Reading an Antibody Interface on a Phage Capsid Protein, One Mutation at a Time

The target is a phage major capsid protein, the kind of protein that builds the shell around a phage genome. Its sequence comes from a Verrucomicrobiota bacterium and may be one domain of a longer chain. Every structure and every binding outcome below is computed, not measured.

Target sequence: MANIDFTGIERQMEDLAKTLFKDFVDQAREDGLQFLKDSKQTFLERTGQFERHEISETNYKNGLLNLAALAKMERLKREGLAQVSVDKFTNGVINILIDAGLKAIA

The binder is an antibody Fv, a VH domain paired with a VL domain. Residues are numbered sequentially along each chain, not by an antibody numbering scheme.

Starting Fv: VH: QVQLVQSGAEVAKPGTSVKLSCKASGYTFTNAFMQWVKQRPGQGLEWIGTINPVKGYTGYAQKFQGKATLTADKSSKTVYMHLSSLASEDSAVYYCARPKGKFLHGFAYWGQGTSVTVSS VL: DIVMTQSHLSMSTSLGDPVSITCKASQDIGDDVAWYQQKPGQSPRRLIYSASTRDIGVPDRFTGSGAGTDFTFTISSVQAEDLAVYYCQQYDTQPYTFGGGTKLEIK

Here is the predicted structure of the unmutated complex.
Amino acid sequence: MANIDFTGIERQMEDLAKTLFKDFVDQAREDGLQFLKDSKQTFLERTGQFERHEISETNYKNGLLNLAALAKMERLKREGLAQVSVDKFTNGVINILIDAGLKAIA
Amino acid sequence: QVQLVQSGAEVAKPGTSVKLSCKASGYTFTNAFMQWVKQRPGQGLEWIGTINPVKGYTGYAQKFQGKATLTADKSSKTVYMHLSSLASEDSAVYYCARPKGKFLHGFAYWGQGTSVTVSS
Amino acid sequence: DIVMTQSHLSMSTSLGDPVSITCKASQDIGDDVAWYQQKPGQSPRRLIYSASTRDIGVPDRFTGSGAGTDFTFTISSVQAEDLAVYYCQQYDTQPYTFGGGTKLEIK
């Protein structure tokens, strides 16, 4: 199994939250941590499959994009933020995961 | 220049086994998977399985589990396929093949093929 | 297992004419398709990968298209040296399955 730096992933997610949400950074951070927790098992399973060439890079990336379905983002939604802003954060966190998986296998 | 060079033709009796080899030369060996493909006379291509000689990962098509066993010697850049309990349906040309880079985009490099003939 | 179906076992064409060979996947495989040419007595040669990307040194007359489940390989102007069997292959998910092959014959 590739060595995944989850501490680094969390830091990158927190930096993204700061970049996207001036007044709602704490809400974004907590929603992002919950999303990472909910995604971790699937992310590790897919990354292992990719490392073993059981699935292609394209399959891996597309499969990880489907993690968006696990994103609750309840705190950000309660603040009434536009859905496009919540989606931008969700997709940004998924891209952090994809980049981490590709880097770990390199 | 990447080359995959396979061992010579085999003639074997039913019930015996053979071990085929595939040696890589040129720059091809970093984190690469080697594939094995079967082609019976006048028939299509069948994927047998894959091996990563650096990491030790293997994968097999279900039809070939128990029939084919893949091993590797990473210091010599050679992979091997052992075929057991040979029968007439195992008579075929066997190719090794691999992708060009780290990621799978089909098989860019192919060996010349090894003919296996199982005859009574 | 993902089944790759080439509906034509053989096709006959004239020199200079276009020909298209089709391949259907039993499930959505994105663009994870390669096309191979195998001339008599030779190893397969990859011509196309990622459904539409030509390998280095592959002439422009060879093209590929499609995504999802329906894929097409086209030779825009058939040459004598194109006499071969053409195979599609999916590499989306193991086992990496091939189509049954389509033999191109030149009239």

The site on the target combines helix and loop. The helical residues are F50, E51, R52, E57, T58, N59 and I105; the loop residues are M1, H53, E54, I55, S56 and A106. It is a mostly polar surface with several acidic side chains and a few greasy ones.

In the starting model, VH covers one side of this site. F33 packs on target R52 and H53, K55 forms a salt bridge with E51, and Y57 hydrogen-bonds to E51 while packing on E51 and R52. The backbone of K102 hydrogen-bonds to H53, and F103 packs on F50 and E57. VL covers the other side: D32 reaches S56, D92 and T93 reach N59, and the side chains of Q94 and Y96 hydrogen-bond to the backbone of H53. Each step below makes one or more mutations in the parent, the best design so far.

1. The first step is T93R in VL. T93 sits in CDR-L3, where its small side chain hydrogen-bonds to target N59. The mutation is predicted to be tolerated, with no real change in affinity, and the parent stays as it was. R93 gives up the hydrogen bond and makes only light contact with E54, I55 and N59. The long, charged side chain probably finds just enough there to offset what the threonine supplied.

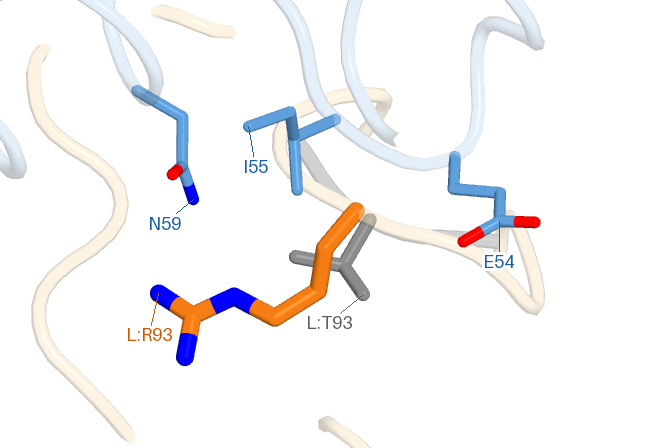
VL T93R near target residues E54, I55 and N59, with the old side chain in gray, the new one in orange and the target in blue. Dashes in these pictures mark polar contacts in a single prediction; a bond that most other predictions lack is treated as absent in the text.

2. The next mutation is D32F in VL. D32 lies in CDR-L1 and hydrogen-bonds to target S56. Replacing it is predicted to be severely damaging, and the parent is kept. The model no longer places the complex with confidence, so no new contacts can be read for F32. A likely reason is that phenylalanine cannot make the polar contact that aspartate makes with the serine.

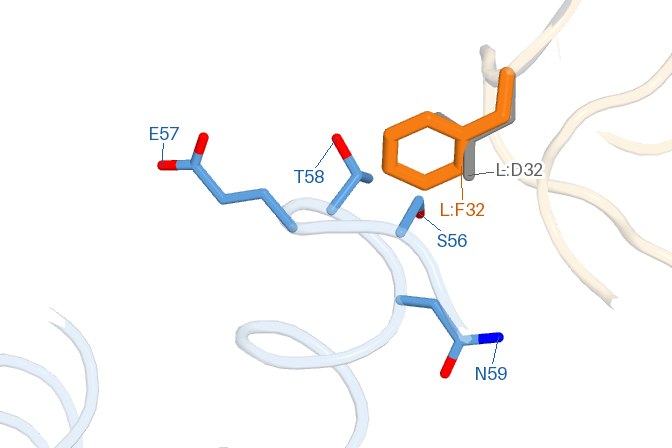
VL D32F laid onto the earlier design's pose, near target residues S56, E57, T58 and N59.

3. This step makes D92N in VL. D92, in CDR-L3, is central to the light-chain contact: its backbone hydrogen-bonds to S56 and N59, and its side chain hydrogen-bonds to N59 and packs on it. Predicted affinity rises, and the mutant becomes the new parent. N92 keeps every one of those contacts, so the contact list alone does not explain the gain. One plausible inference is charge, since asparagine is nearly the same size as aspartate but puts no negative charge on a surface that is already rich in acid.

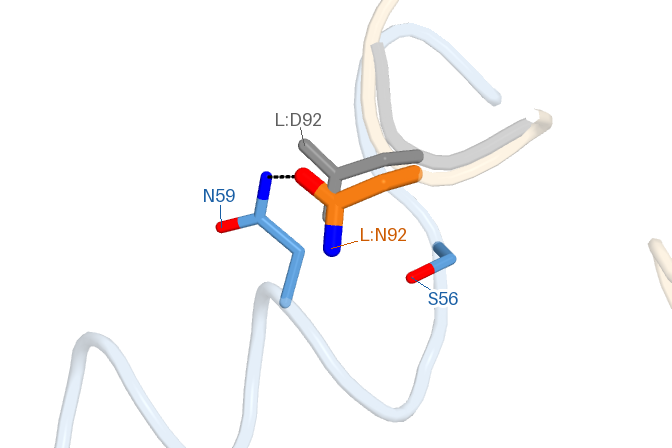
VL D92N beside target residues S56 and N59.

4. Two VH mutations come together here, Y57K and F103H. Y57, in CDR-H2, hydrogen-bonds to E51 and packs on E51 and R52; F103, in CDR-H3, only grazes E57 in the current parent. The pair is computed to be highly unfavorable and is dropped. The model gives no trustworthy placement for either new side chain. Lysine could in principle attract E51, but it lacks the aromatic ring that lies against R52, which may be part of the problem. The pair does not show how much each mutation contributes.

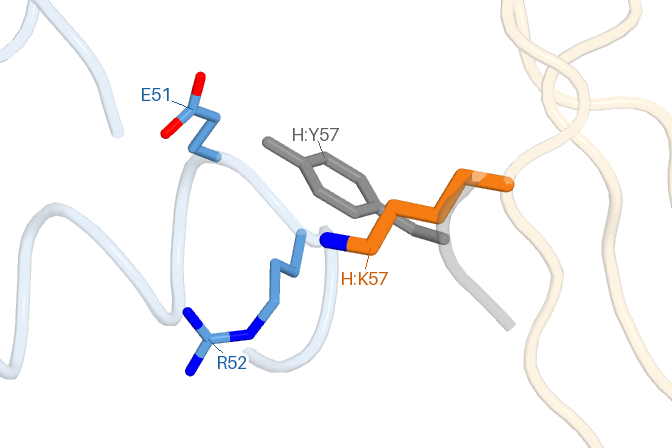
VH Y57K near target residues E51 and R52.

5. Two VL mutations in CDR-L3 follow, T93Q and Y96F. T93 hydrogen-bonds to N59, and the side chain of Y96 hydrogen-bonds to the backbone of H53. Together they are predicted to be advantageous, and the double mutant becomes the parent. Q93 keeps the bond to N59, while F96, without a hydroxyl, loses its hydrogen bond and only brushes H53. The contacts do not explain why the design improves, and the two mutations cannot be credited separately.

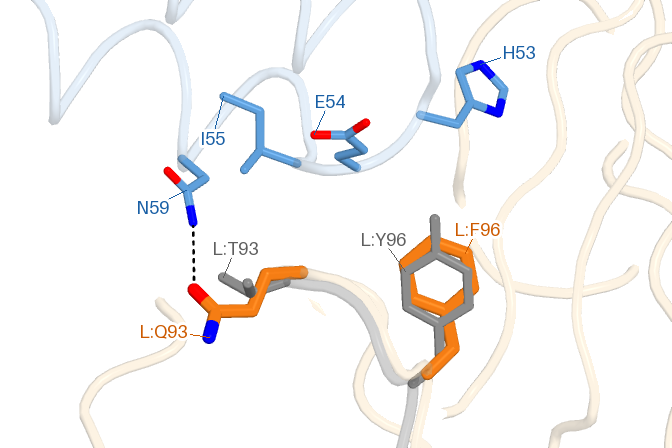
VL T93Q and Y96F around target residues H53, E54, I55 and N59.

6. Here F103Y is made in VH. F103 sits in CDR-H3 with only a slight touch on E57. Predicted affinity stays level, so the parent is unchanged. Y103 touches E57 just as lightly. The added hydroxyl finds no listed partner, which fits the flat result.

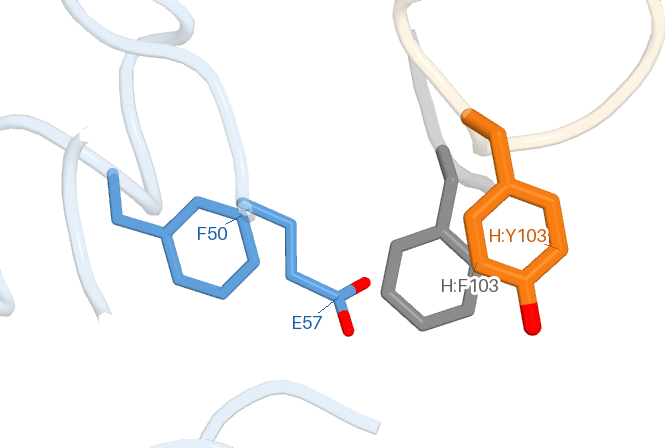
VH F103Y near target residues F50 and E57.

7. F103Y returns, now joined by P99E, also in CDR-H3 of VH. P99 has no steady contact with the target, and F103 again only grazes E57. The pair is computed to be neutral, and the parent stands. E99 does gain a hydrogen bond to H53, while Y103 behaves as it did alone. A new polar contact evidently need not bring a predicted gain, perhaps because its benefit is offset elsewhere.

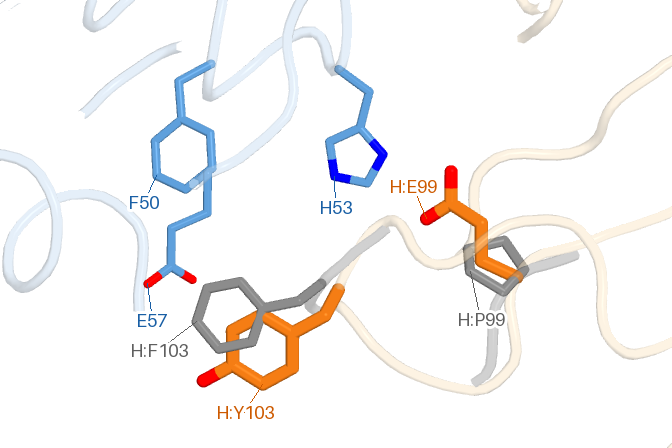
VH F103Y and P99E near target residues F50, H53 and E57.

8. VL position 93 is tested again, this time with Q93R. In the parent, Q93 hydrogen-bonds to N59. The change is predicted to be tolerated, making no clear difference, and it is not carried forward. R93 leaves N59 and packs on I55 instead. The carbon-rich stretch of the arginine side chain can lie against a greasy residue, which probably makes up for the lost hydrogen bond.

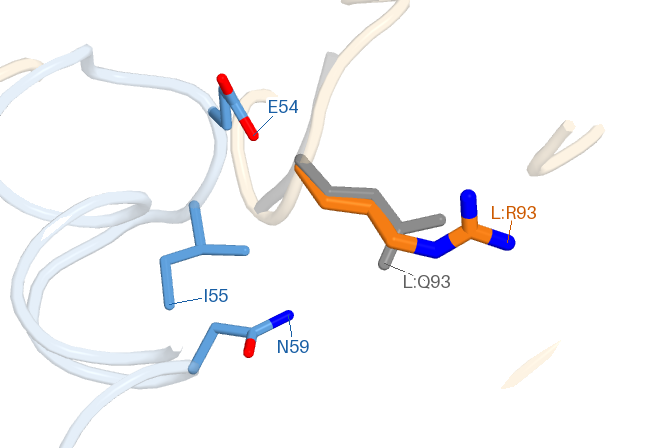
VL Q93R near target residues E54, I55 and N59.

9. K102N is a single mutation in CDR-H3 of VH. The backbone of K102 hydrogen-bonds to H53. Predicted affinity neither rises nor falls appreciably, and the parent remains. N102 loses that hydrogen bond and merely skims H53, but the neighboring L104 now packs on H53. That substitute contact may be why the loss costs so little.

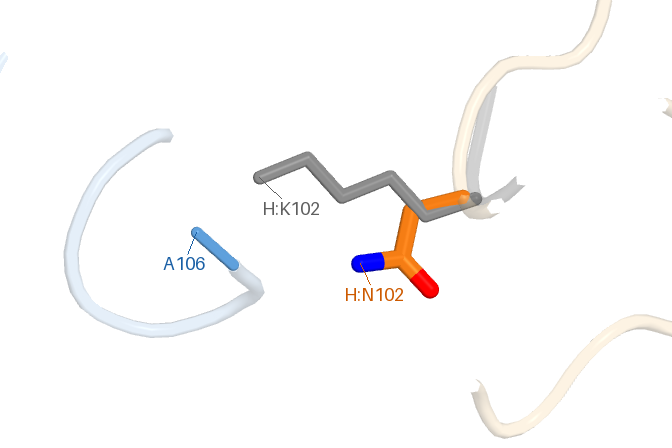
VH K102N near target residue A106.

10. Three mutations are combined: F103W in VH, with Y91N and N92D in VL. F103 grazes E57, Y91 lightly touches S56, and N92 holds S56 and N59 through both backbone and side chain. The trio is computed to be unfavorable, so the parent is kept. W103 packs on F50 and I105, a real hydrophobic gain, and N91 touches S56 much as before. D92, however, loses its backbone hydrogen bond to N59, and Q93 trades its bond to N59 for packing on I55. The weakened hold on N59 may outweigh the tryptophan's gain, though this step alone cannot say which mutation is responsible.

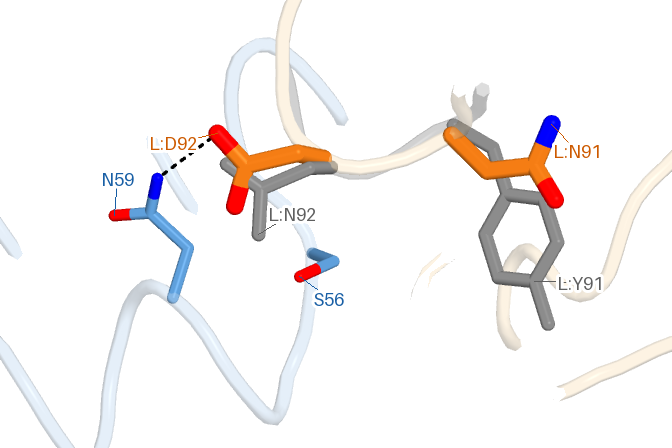
VL N92D and Y91N beside target residues S56 and N59.

11. Two VH mutations are paired, F33W and Y57S. F33, in CDR-H1, packs on R52 and H53; Y57 bonds to E51 and packs on E51 and R52. The result is predicted to be severely damaging, and the parent stays. W33 keeps the packing and even adds a hydrogen bond to H53, but S57 has no steady target contact, and the K102 backbone bond to H53 disappears. The small serine leaves the tyrosine's place empty, a likely contributor to the fall, though the tryptophan is not cleared.

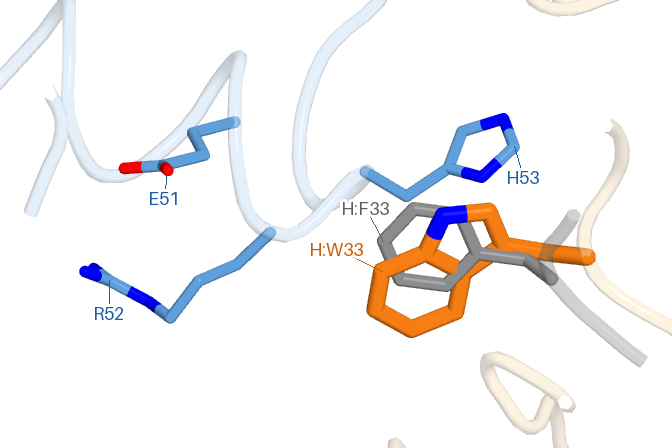
VH F33W near target residues E51, R52 and H53.

12. This step pairs Y91F and Q93V in VL. Y91 lightly touches S56, and Q93 hydrogen-bonds to N59. Together they are predicted to be tolerated, with affinity about level, and the parent does not change. F91 keeps the same light touch, while V93 packs on I55. Hydrophobic packing seems able to stand in for the polar contact at position 93.

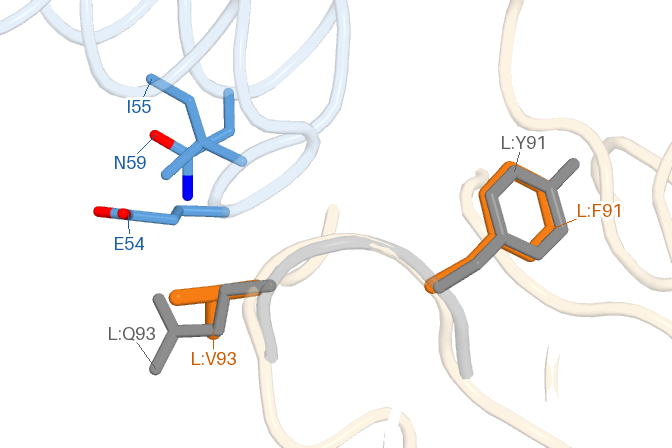
VL Q93V and Y91F near target residues E54, I55 and N59.

13. N92D in VL is now made alone. N92 hydrogen-bonds through its backbone to S56 and N59, and its side chain bonds to N59 and packs on it. Predicted affinity falls, and the parent is retained. D92 keeps most of these contacts but loses the backbone bond to N59, and Q93 loses its bond to N59 as well. This isolates the mutation: aspartate here is enough to cause a drop, consistent with a cost for negative charge at this position.

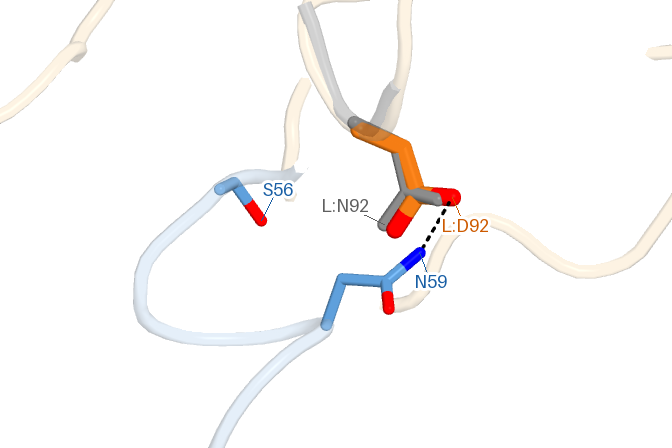
VL N92D beside target residues S56 and N59.

14. F33Q and Y57Q replace two VH aromatics at once. F33 packs on R52 and H53, and Y57 bonds to E51 while packing on E51 and R52. The double mutant is computed to be unfavorable and is set aside. Q33 forms hydrogen bonds to the backbone of R52 and to H53, yet Q57 retains only packing on R52. New polar contacts do not appear to repay the loss of two aromatic rings, although the cost cannot be divided between them.

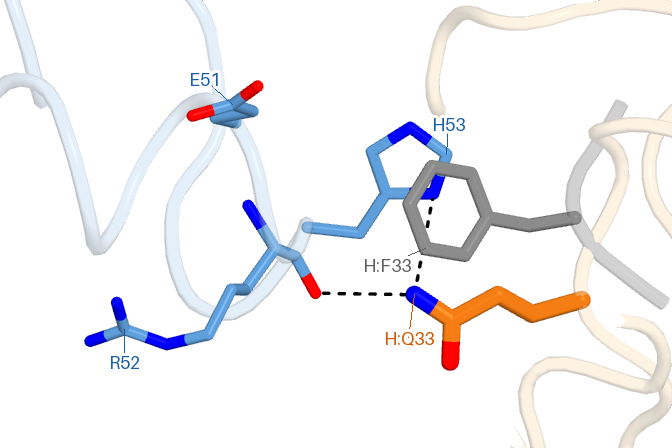
VH F33Q near target residues E51, R52 and H53.

15. F33Y and K55G are made together in VH. F33 packs on R52 and H53, and K55, in CDR-H2, forms a salt bridge with E51. Predicted affinity falls, so the parent holds. Y33 keeps the packing and adds a hydrogen bond to the backbone of E51, but G55 has no side chain and touches nothing steadily. Y57 also loses its contacts with E51. Losing the positive charge opposite E51 is the likeliest cause, though the pairing leaves some doubt.

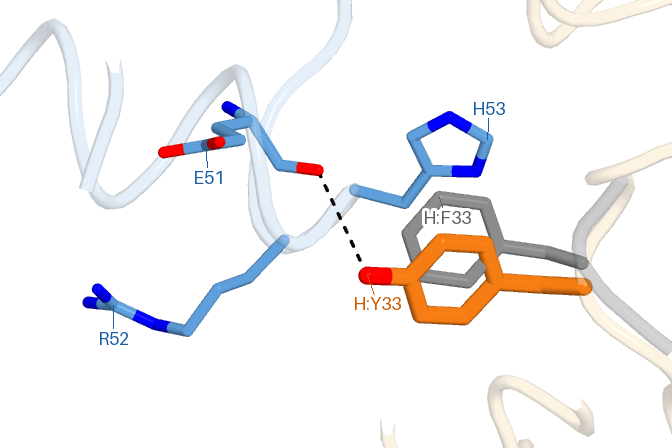
VH F33Y near target residues E51, R52 and H53.

16. Three mutations are combined: P99E and H105S in VH, and Q93R in VL. Neither P99 nor H105 has a steady target contact, while Q93 hydrogen-bonds to N59. The set is predicted to be advantageous and becomes the parent. E99 hydrogen-bonds to H53, R93 packs on I55, and S105 still touches nothing steadily. Nearby, K102 now packs on A106, and L104 packs on H53 and S56. Q93R made no clear difference alone, nor did P99E alongside F103Y, so the gain may depend on the combination or on H105S, which is never tested by itself.

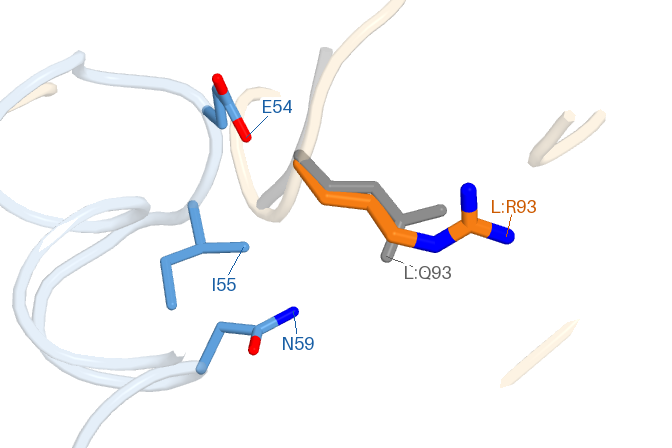
VL Q93R near target residues E54, I55 and N59.

The last parent is the overall best. It differs from the starting Fv by P99E and H105S in VH and by D92N, T93R and Y96F in VL, and its predicted affinity is far higher. The model of its interface is confident.

Final Fv: VH: QVQLVQSGAEVAKPGTSVKLSCKASGYTFTNAFMQWVKQRPGQGLEWIGTINPVKGYTGYAQKFQGKATLTADKSSKTVYMHLSSLASEDSAVYYCAREKGKFLSGFAYWGQGTSVTVSS VL: DIVMTQSHLSMSTSLGDPVSITCKASQDIGDDVAWYQQKPGQSPRRLIYSASTRDIGVPDRFTGSGAGTDFTFTISSVQAEDLAVYYCQQYNRQPFTFGGGTKLEIK

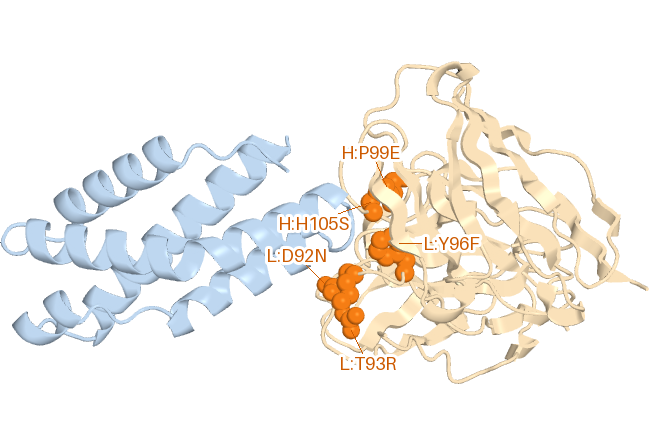
The whole final complex, with the target in pale blue, the binder in pale orange and the side chains that differ from the start as orange spheres.

What does this target want from a binder? In VH, the predictions favor an aromatic tyrosine at position 57, set against E51 and R52; lysine, serine and glutamine all appear in designs that fall, though always with a second mutation. They also favor a positive side chain at 55 to face E51, and phenylalanine at 33 over R52 and H53. The evidence at both positions comes only from paired mutations, so it is suggestive, not settled.

In VL, the predictions favor a polar side chain at 32 that can reach S56, and the one replacement tried there, a phenylalanine, is strongly disfavored. Position 92 gives the clearest lesson: neutral asparagine is preferred to aspartate in both directions of the exchange. Q94 is never varied, but it holds H53 and E54 from start to finish and is sensibly left alone.

Other positions are more forgiving. VL 93 accepts threonine, glutamine, arginine or valine, using either N59 or I55. At VH 103, tyrosine does as well as phenylalanine, and the extra packing of tryptophan does not rescue the design that carries it. VH 102 tolerates asparagine, perhaps because L104 can cover H53.

The things to avoid are, by these predictions, a negative charge at VL 92, a greasy side chain at VL 32, and the loss of the VH side chains that face E51 and R52. A new hydrogen bond is no guarantee of improvement: several designs gain one and still stay level or fall. It pays to ask what each mutation gives up as well as what it adds.